Notebook: a minibinder against HycH

The target is formate hydrogenlyase maturation protein HycH, from Pseudomonadota.

Target sequence: MSEIVFYQLRDKFLERAEDIPETAKEVVYHALAIGHHVGVFDCFRPMLRVDDATFDRLLDGLPAGEARRKLEGVKRFGEIMVDRTHTRLLASAFAEARASLDAESTAIVDRLGAALAAIEAEPAVYLMGRRLQ

Starting binder, the first incumbent: SLERELERVLREARRVVKRVYREAGSLSREQYDFQMYFTRELRKKLRSGKLTDKEIRELISFMRKFVRKHEEILAQ

Predicted starting complex, target first:
């Protein structure tokens, strides 16, 4: 069955650049120089799983606009990334919609809202949404 | 030999990266692309014949930790 999963960037592999063997540093340095984000060796940890139907109801409960379109991207593209440039957009839409959401959608919005706050508090924290089969 | 062991660990690393991305979903596309690129480039370095035994041992140690981290994600 298809589902939407949201993840937080939490599982660090490297604590320091010095932990990379010298013979590997050229490869790593090249990748970083062409614009890869921090955490290319790290893994995301799942924090929320929602089936497609429930996610669709949440989307329908949000105001039409950029925030809804951002979240719709999980279904359209299979993956979205949420960083600090998106937190106010999403939080504003969640706050606007919250009073009219059903209980399940409200719980989801509250979980995602907490994740947005974590991004505001720590710039290296990212939220990722993916559609899994 | 050291070369065969590094080759084996790199093969295993590529396999677990694919599984973490496909099954757990715990990598972004950018992370997946990088980790597949990184392991491929290390295999090229190994096959060039220019790595010393010391360098190969260091890479084996590093790559074993890398594999273990990914296996932990799959076990969740």
């Amino acid at each position: 069955m298809s589902e939407i999963v949201f993840y937080q960037l939490r599982d660090k592999f490297l604590e320091r650049a010095e932990d990379i063997p010298e013979t590997a540093k050229e490869v790593v340095y090249h990748a970083l120089a062409i614009g890869h984000h921090v955490g290319v060796f790290d893994c995301f940890r799942p924090m929320l799983r929602v089936d497609d139907a429930t996610f669709d109801r949440l989307l329908d409960g949000l105001p039409a606009g950029e925030a809804r379109r951002k979240l719709e991207g999980v279904k359209r593209f299979g993956e979205i990334m949420v960083d600090r440039t998106h937190t106010r957009l999403l939080a504003s839409a969640f706050a606007e919609a919250r009073a009219s959401l059903d209980a399940e959608s409200t719980a989801i919005v509250d979980r995602l809202g907490a994740a947005l706050a974590a991004i505001e508090a720590e710039p290296a924290v990212y939220l990722m949404g993916r559609r899994l089969q | 030999s050291l070369e065969r062991e590094l080759e084996r660990v790199l093969r295993e690393a590529r396999r677990v990266v694919k599984r973490v991305y496909r099954e757990a979903g715990s990598l972004s596309r950018e992370q997946y692309d990088f980790q597949m690129y990184f392991t491929r480039e290390l295999r090229k370095k190994l096959r060039s014949g220019k790595l010393t035994d010391k360098e190969i041992r260091e890479l084996i140690s590093f790559m074993r930790k890398f594999v273990r981290k990914h296996e932990e994600i799959l076990a969740q």

Every structure described here is a computed model, and every change in binding is a predicted one; nothing was measured.

Mutant 1. Tyr37Arg was a single swap in the binder's second helix. The old tyrosine lay against the target's Val27 and His30. The binder's grip on the target was predicted to stay as it was, so the incumbent stood. In the model, Arg37 rested on the target's Ala31 and its side chain hydrogen-bonded to that residue's backbone. Nearby, binder Phe34 reached the target's Leu32, while binder Glu41 left Val27 and binder Leu59 left Pro21. Probably the new polar contact roughly paid for the lost aromatic one.

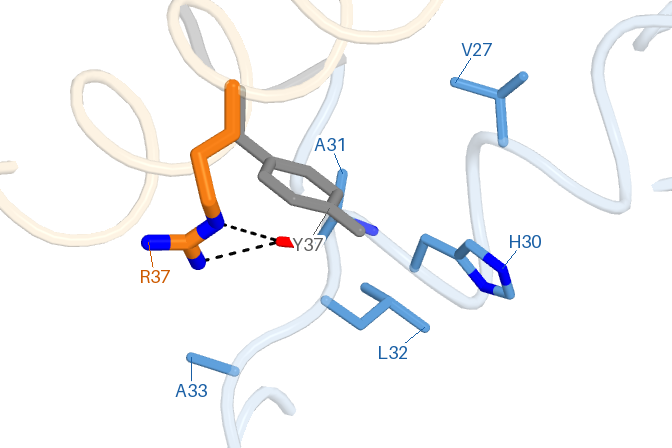
Close-up of Tyr37Arg, with the old side chain in gray, the new one in orange, and the target's residues, including Val27, His30 and Ala31, in blue. Each close-up shows one of several predicted models, with close polar atoms joined by dashes; the description keeps to bonds found in a majority of the models.

Mutant 2. Ser26Gly/Glu41Arg paired a swap in the loop between the first two helices with one on helix 2. Ser26 made two kinds of hydrogen bond to the backbone of the target's Phe44, one from its own backbone and one from its side chain. Glu41 sat against the target's Val27. Basically, the pair was predicted to push binding downward, and the incumbent stood. Gly26 kept the backbone-to-backbone bond but had no side chain to make the other. Arg41 still rested on Val27. The missing serine bond is a likely contributor, though the swaps were not tested apart here.

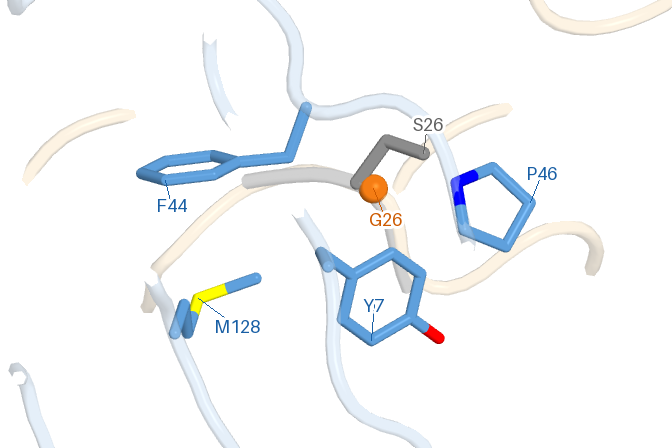
Close-up of Ser26Gly, with the target's Tyr7, Phe44, Pro46 and Met128.

Mutant 3. Leu27Thr/Lys69Glu changed the same loop and the third helix. Leu27 covered the target's Cys43. Lys69 lay along the target's Asp11 and Phe13 and formed a salt bridge with Asp11. Predicted consequence for complex formation: no difference. The incumbent stood. Thr27 stayed on Cys43, and its backbone gained a hydrogen bond to the target's Arg130. Glu69 only grazed Phe13, and the salt bridge was gone. Putting an acid near Asp11 would be expected to cost something, so one swap may have offset the other; the pair cannot say.

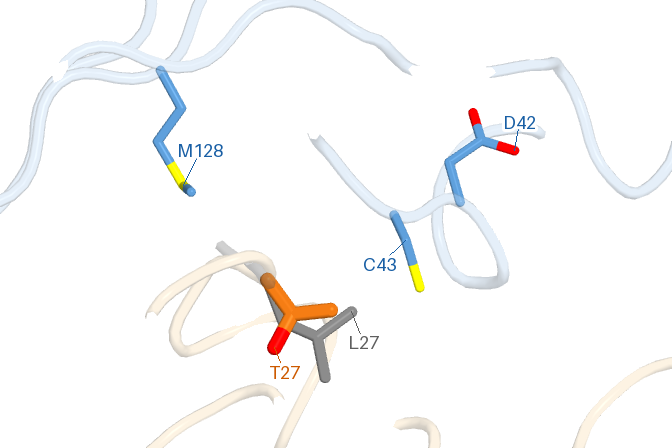
Close-up of Leu27Thr, with the target's Asp42, Cys43 and Met128.

Mutant 4. Gly25Asp was a single swap in the loop. Gly25 has no side chain, and its backbone hydrogen-bonded to the target's Tyr7 and Arg130. Against the incumbent, the swap was predicted to leave a far poorer binder, and it was dropped. Asp25 did touch Tyr7 and form a salt bridge with Arg130. But Gly25's backbone bonds were gone, and so were those of three binder neighbors: Tyr21 to Arg130, Ala24 to Tyr7 and Arg29 to the target's Glu79. The likely reading is that this tight spot has little room for a side chain, and one new charge pair did not make up for the lost backbone bonds.

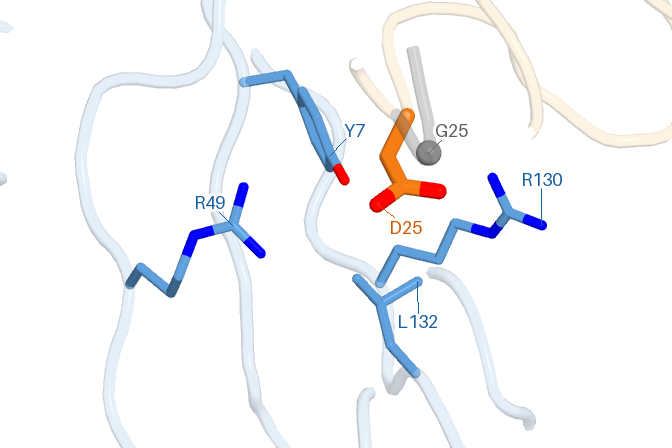
Close-up of Gly25Asp, with the target's Tyr7, Arg49, Arg130 and Leu132.

Mutant 5. Glu30Tyr was a single swap on helix 2. Glu30 touched the target's His36 and His37, hydrogen-bonding to the side chain of the first and the backbone of the second. Glu30Tyr, predicted call: no difference. The incumbent stood. Tyr30 turned from the histidines to the target's Gly35 and Val40. An aromatic contact seems to have stood in for the polar ones.

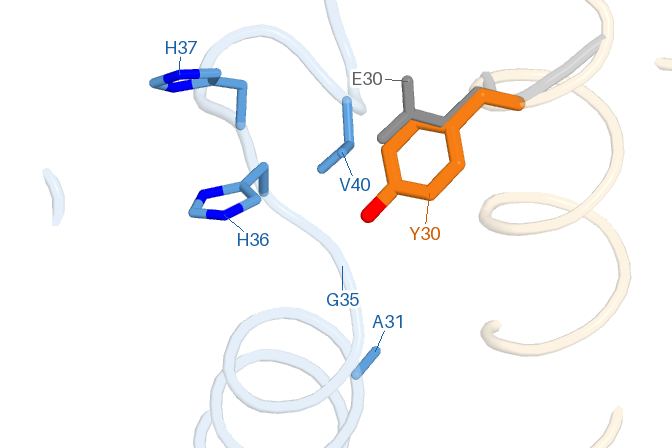
Close-up of Glu30Tyr, with the target's Ala31, Gly35, His36, His37 and Val40.

Mutant 6. Arg47Lys/His70Arg paired a swap on helix 2 with one on helix 3. Arg47 had no steady contact with the target, and His70 merely brushed the target's Cys43. The binder's grip on the target was predicted to be tightened, and this mutant became the incumbent. Arg70 settled against Cys43, and its side chain hydrogen-bonded to the backbone of the target's Phe41. Lys47 still touched nothing steadily. The contacts point to the longer, charged side chain at position 70, but the two swaps were not separated.

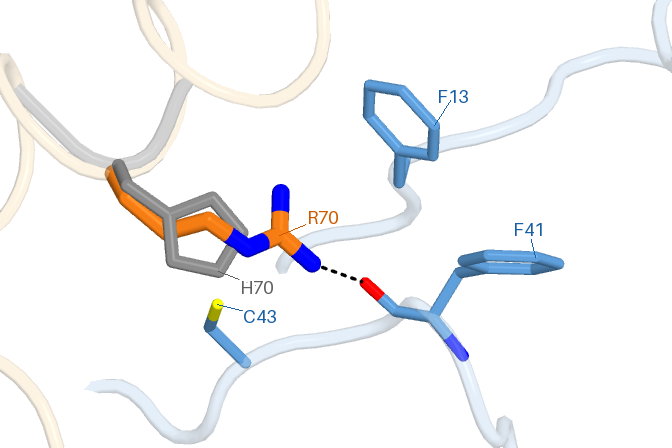
Close-up of His70Arg, with the target's Phe13, Phe41 and Cys43.

Mutant 7. Tyr21Ile/Gln35Tyr changed the end of helix 1 and the middle of helix 2. Tyr21 lay on the target's Arg130 and hydrogen-bonded to it through its backbone. The side chain of Gln35 hydrogen-bonded to the backbone of the target's Val40. Basically, the pair was predicted to push binding sharply downward, and the incumbent stood. Ile21 still touched Arg130 but without the backbone bond. Tyr35 kept the bond to Val40 and added contact with Val40 and Phe41. The loop between them suffered: binder Ser26 lost its backbone pairing with the target's Phe44, and binder Leu27 left Cys43. The disturbed loop probably accounts for much of the loss, whichever swap caused it.

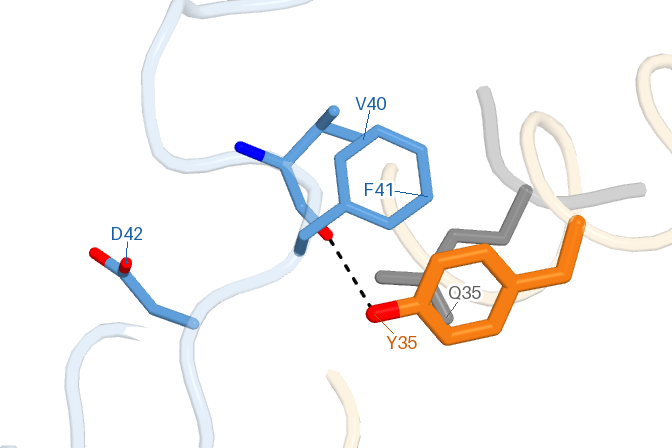
Close-up of Gln35Tyr, with the target's Val40, Phe41 and Asp42.

Mutant 8. Gln31Thr/Arg70Ile changed helix 2 and one of the recently gained side chains on helix 3. Gln31 sat against the target's Phe44, and its side chain hydrogen-bonded to the backbone of Val38, Gly39 and Asp42. Arg70 hydrogen-bonded to the backbone of Phe41 and covered Cys43. Predicted consequence for complex formation: a large loss. The incumbent stood. Thr31 touched only Val40, and Ile70 shifted to the target's Phe13. Both swaps removed hydrogen bonds to the target's backbone, which likely hurt; their shares are unknown.

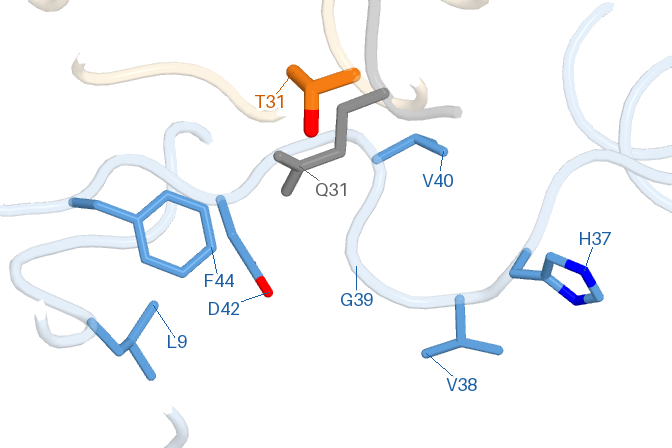
Close-up of Gln31Thr, with target residues including Val38, Gly39, Val40, Asp42 and Phe44.

Mutant 9. Ser26Ala returned to the loop, this time as a single swap. Ser26 held the backbone of the target's Phe44 with both its backbone and its side chain. Against the incumbent, the swap was predicted to leave a poorer binder, and it was dropped. Ala26 kept the backbone-to-backbone bond and lost the other. Elsewhere, binder Lys69 gained a salt bridge with the target's Asp11, which evidently did not compensate. Alanine is close to serine in size but cannot hydrogen-bond through its side chain, so the lost bond is the likeliest cause.

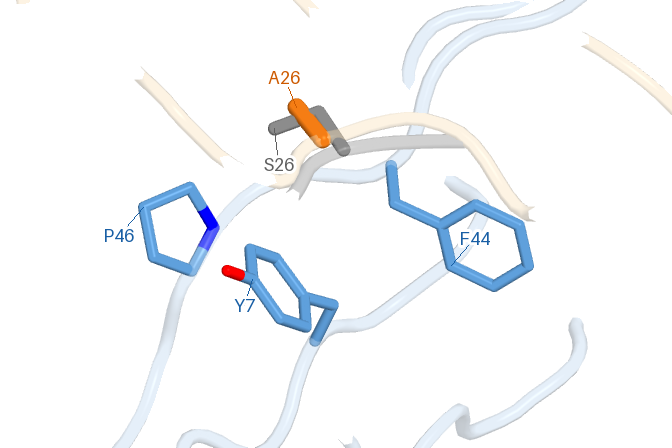
Close-up of Ser26Ala, with the target's Tyr7, Phe44 and Pro46.

Mutant 10. Arg40Asn/Lys45Arg/Ile73Val put two swaps on helix 2 and one on helix 3. Arg40 had no steady contact with the target. Lys45 formed a salt bridge with the target's Glu26, and Ile73 rested on Cys43. Arg40Asn/Lys45Arg/Ile73Val, predicted call: better. This mutant became the incumbent. Arg45 kept the salt bridge and also covered the target's Val27. Val73 stayed on Cys43, and Asn40 touched nothing steadily. The larger side chain at position 45 is the one visible improvement, but the three swaps arrived together and none can be given the credit.

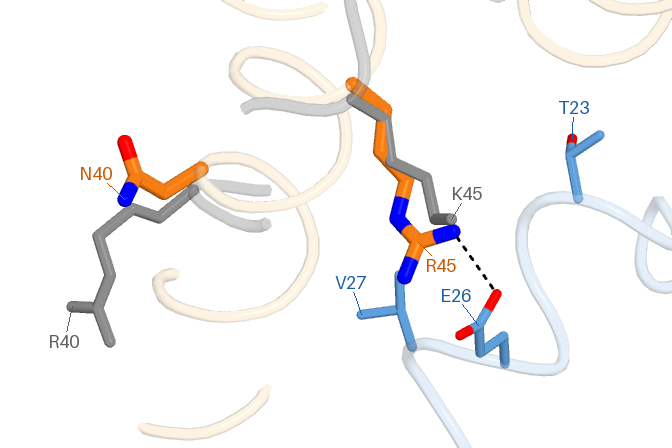
Close-up of Lys45Arg and Arg40Asn, with the target's Thr23, Glu26 and Val27.

Mutant 11. Glu23Phe/Gln31Lys changed helix 1 and helix 2. Glu23 just skimmed the target's Leu132. Gln31 rested on Val40 and Phe44, and its side chain hydrogen-bonded to the backbone of Gly39 and Asp42. The binder's grip on the target was predicted to be loosened, and the incumbent stood. Phe23 found no steady partner. Lys31 kept Gly39 and Phe44 and gained a hydrogen bond to the target's Tyr126, but gave up Asp42 and Val40. The lost glutamine contacts may matter, though the swaps were not separated.

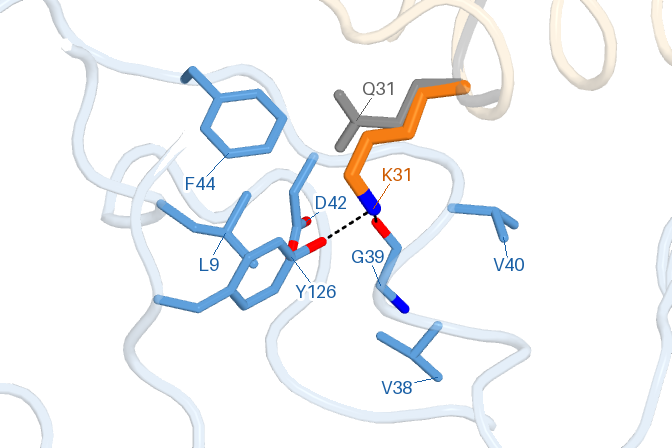
Close-up of Gln31Lys, with target residues including Gly39, Val40, Asp42, Phe44 and Tyr126.

Mutant 12. Leu27Ile/Glu58Leu/Phe62Asn joined a loop swap to two on helix 3. Leu27 covered Cys43, and its backbone hydrogen-bonded to Arg130. Glu58 touched the target's Pro21. Phe62 sat among the target's Phe13, Leu14, Ile20, Pro21 and Phe41. Basically, the set was predicted to push binding far downward, and the incumbent stood. The model could not place this mutant reliably on the target, so there are no new contacts to read. A small polar asparagine is a poor stand-in for a large aromatic ring among greasy neighbors, which makes Phe62Asn a plausible culprit, but not a proven one.

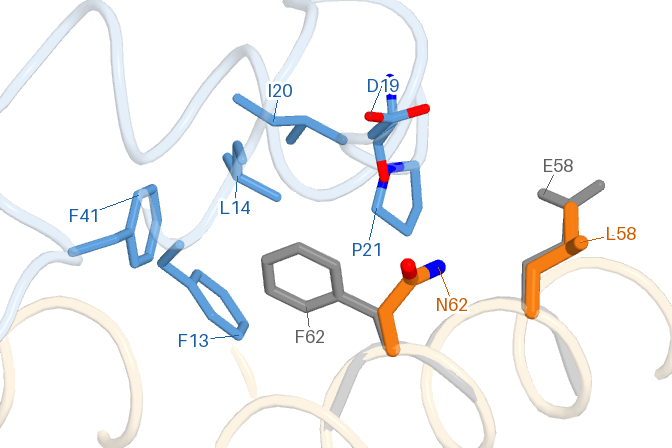
Close-up of Phe62Asn and Glu58Leu, with the mutant laid onto the earlier design's pose beside target residues including Phe13, Leu14, Pro21 and Phe41.

Mutant 13. Phe38Tyr was a single swap on helix 2. Phe38 was surrounded by the target's Ala24, Val27, Val28 and Phe41. Predicted consequence for complex formation: a loss. The incumbent stood. Tyr38 hydrogen-bonded through its side chain to the backbone of Ala24 and kept every old neighbor but Val28. Around it, binder Phe34 left Val28, Tyr37 left Val27 and Leu42 left Ala24. A polar hydroxyl probably fits poorly in so greasy a patch, even with a hydrogen bond.

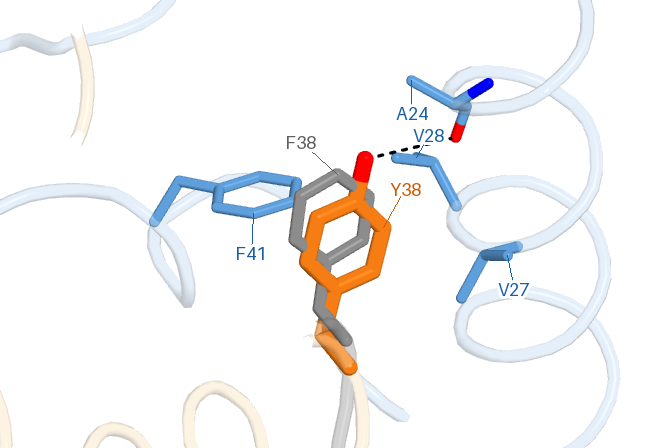
Close-up of Phe38Tyr, with the target's Ala24, Val27, Val28 and Phe41.

Mutant 14. Tyr21Phe/Gly25Glu/Ser26Gly changed three positions at and just after the end of helix 1. Tyr21 lay on Arg130 and hydrogen-bonded to it through its backbone. Gly25's backbone bonded to Tyr7 and Arg130, and Ser26 held the backbone of Phe44 in its two ways. Against the incumbent, the set was predicted to leave a far poorer binder, and it was dropped. Phe21 lost steady contact, Glu25 formed a salt bridge with the target's Arg49, and Gly26 kept only the backbone-to-backbone bond. The bonds from binder Ala24 to Tyr7 and from binder Arg29 to Glu79 also vanished. As with Asp25, a new charge pair came with the loss of backbone bonds, though here the blame is shared among three swaps.

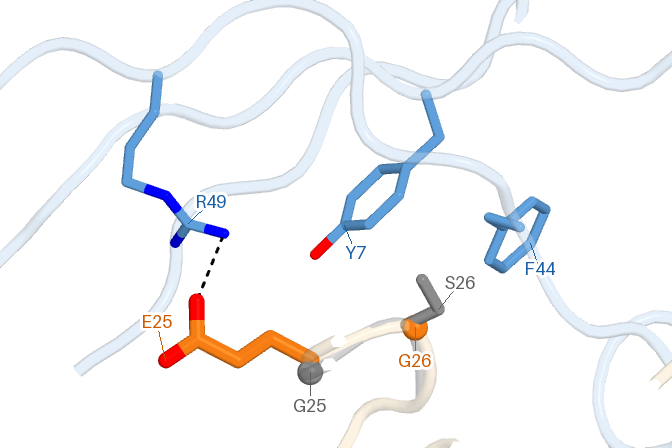
Close-up of Gly25Glu and Ser26Gly, with the old binder laid onto the new pose and the target's Tyr7, Phe44 and Arg49.

Mutant 15. Leu27Gln/Glu30His changed the loop and the start of helix 2. Leu27 covered Cys43, with its backbone bonded to Arg130. The side chain of Glu30 hydrogen-bonded to the backbone of His37. Leu27Gln/Glu30His, predicted call: worse. The incumbent stood. Gln27 kept both old contacts and added a side-chain hydrogen bond to the backbone of Asp42. His30 touched His37 without the old bond. Farther off, binder Phe62 left Phe41, and binder Gln76 lost a hydrogen bond to the target's Arg45. These contacts do not clearly explain the result.

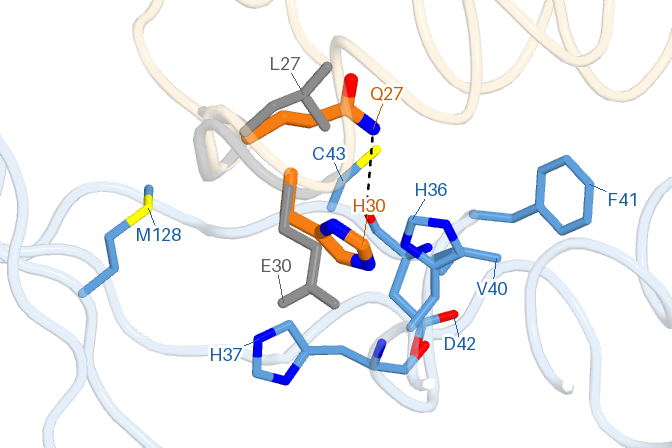
Close-up of Leu27Gln and Glu30His, with target residues including His36, His37, Asp42 and Cys43.

Mutant 16. Phe38Leu was a single swap on helix 2. Phe38 still lay among Ala24, Val27, Val28 and Phe41. The binder's grip on the target was predicted to be tightened, and this mutant became the incumbent. Leu38 touched only Val27 and Phe41. Binder Phe34 reached the target's Ile34 while leaving Val28 and Phe41, and binder Glu30 gained Gly35 and a side-chain hydrogen bond to the backbone of His36. The smaller side chain stays greasy and may let its neighbors settle better, but the contacts alone do not fully explain the gain.

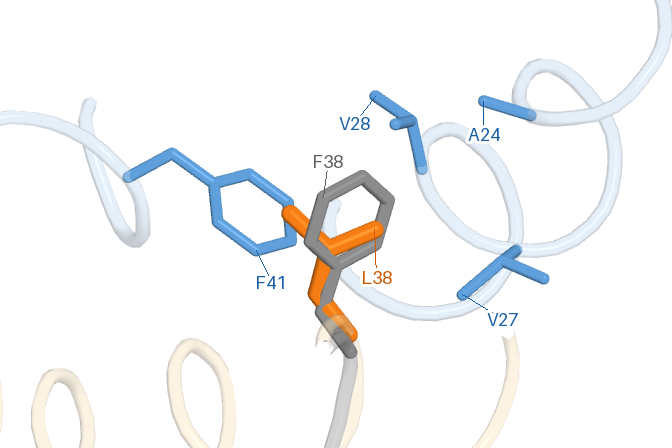
Close-up of Phe38Leu, with the target's Ala24, Val27, Val28 and Phe41.

That last incumbent was the best design overall, predicted to bind far better than the start. It carries Phe38Leu, Arg40Asn, Lys45Arg, Arg47Lys, His70Arg and Ile73Val.

Final binder: SLERELERVLREARRVVKRVYREAGSLSREQYDFQMYLTNELRKRLKSGKLTDKEIRELISFMRKFVRKREEVLAQ

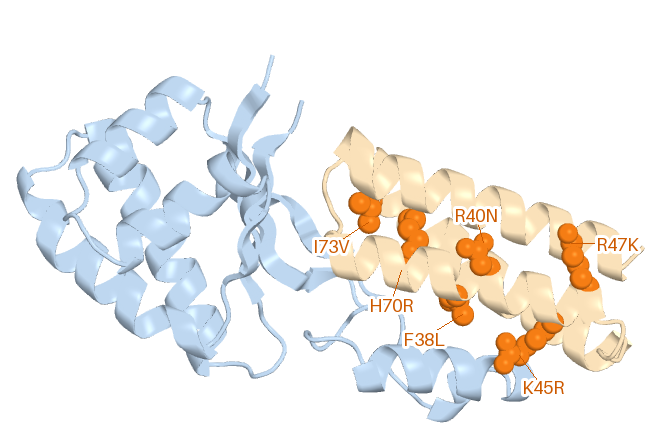
The whole final complex, with the target in pale blue, the binder in pale orange, and the side chains that differ from the start as orange spheres.

What this target wants from a binder, as far as the predictions go, is first an undisturbed loop after helix 1. They favor glycine at 25, where an acid alone was very costly, and serine at 26, where alanine alone was worse and glycine appeared only in losing sets. Tyr21 is best left alone too, though it was never tested by itself. At 27, threonine was tolerated alongside another swap, while isoleucine and glutamine appeared only in losing combinations.

On helix 2, position 38 faces a greasy patch and favors a purely nonpolar side chain, with leucine ahead of phenylalanine and tyrosine behind both. Gln31 looks worth keeping for its hold on the target's backbone, and a positive charge at 45 suits the target's Glu26. Positions 30 and 37 are more forgiving, since each took a very different side chain without a predicted change.

On helix 3, the models favor a large aromatic at 62 and arginine at 70, although both lessons come from combined swaps. Lysine at 69 can pair with the target's Asp11, yet its replacement by an acid came out even in a pair, so its worth is unsettled. The things to avoid are side chains at 25, polar groups at 38, and trades of backbone hydrogen bonds for a single new salt bridge.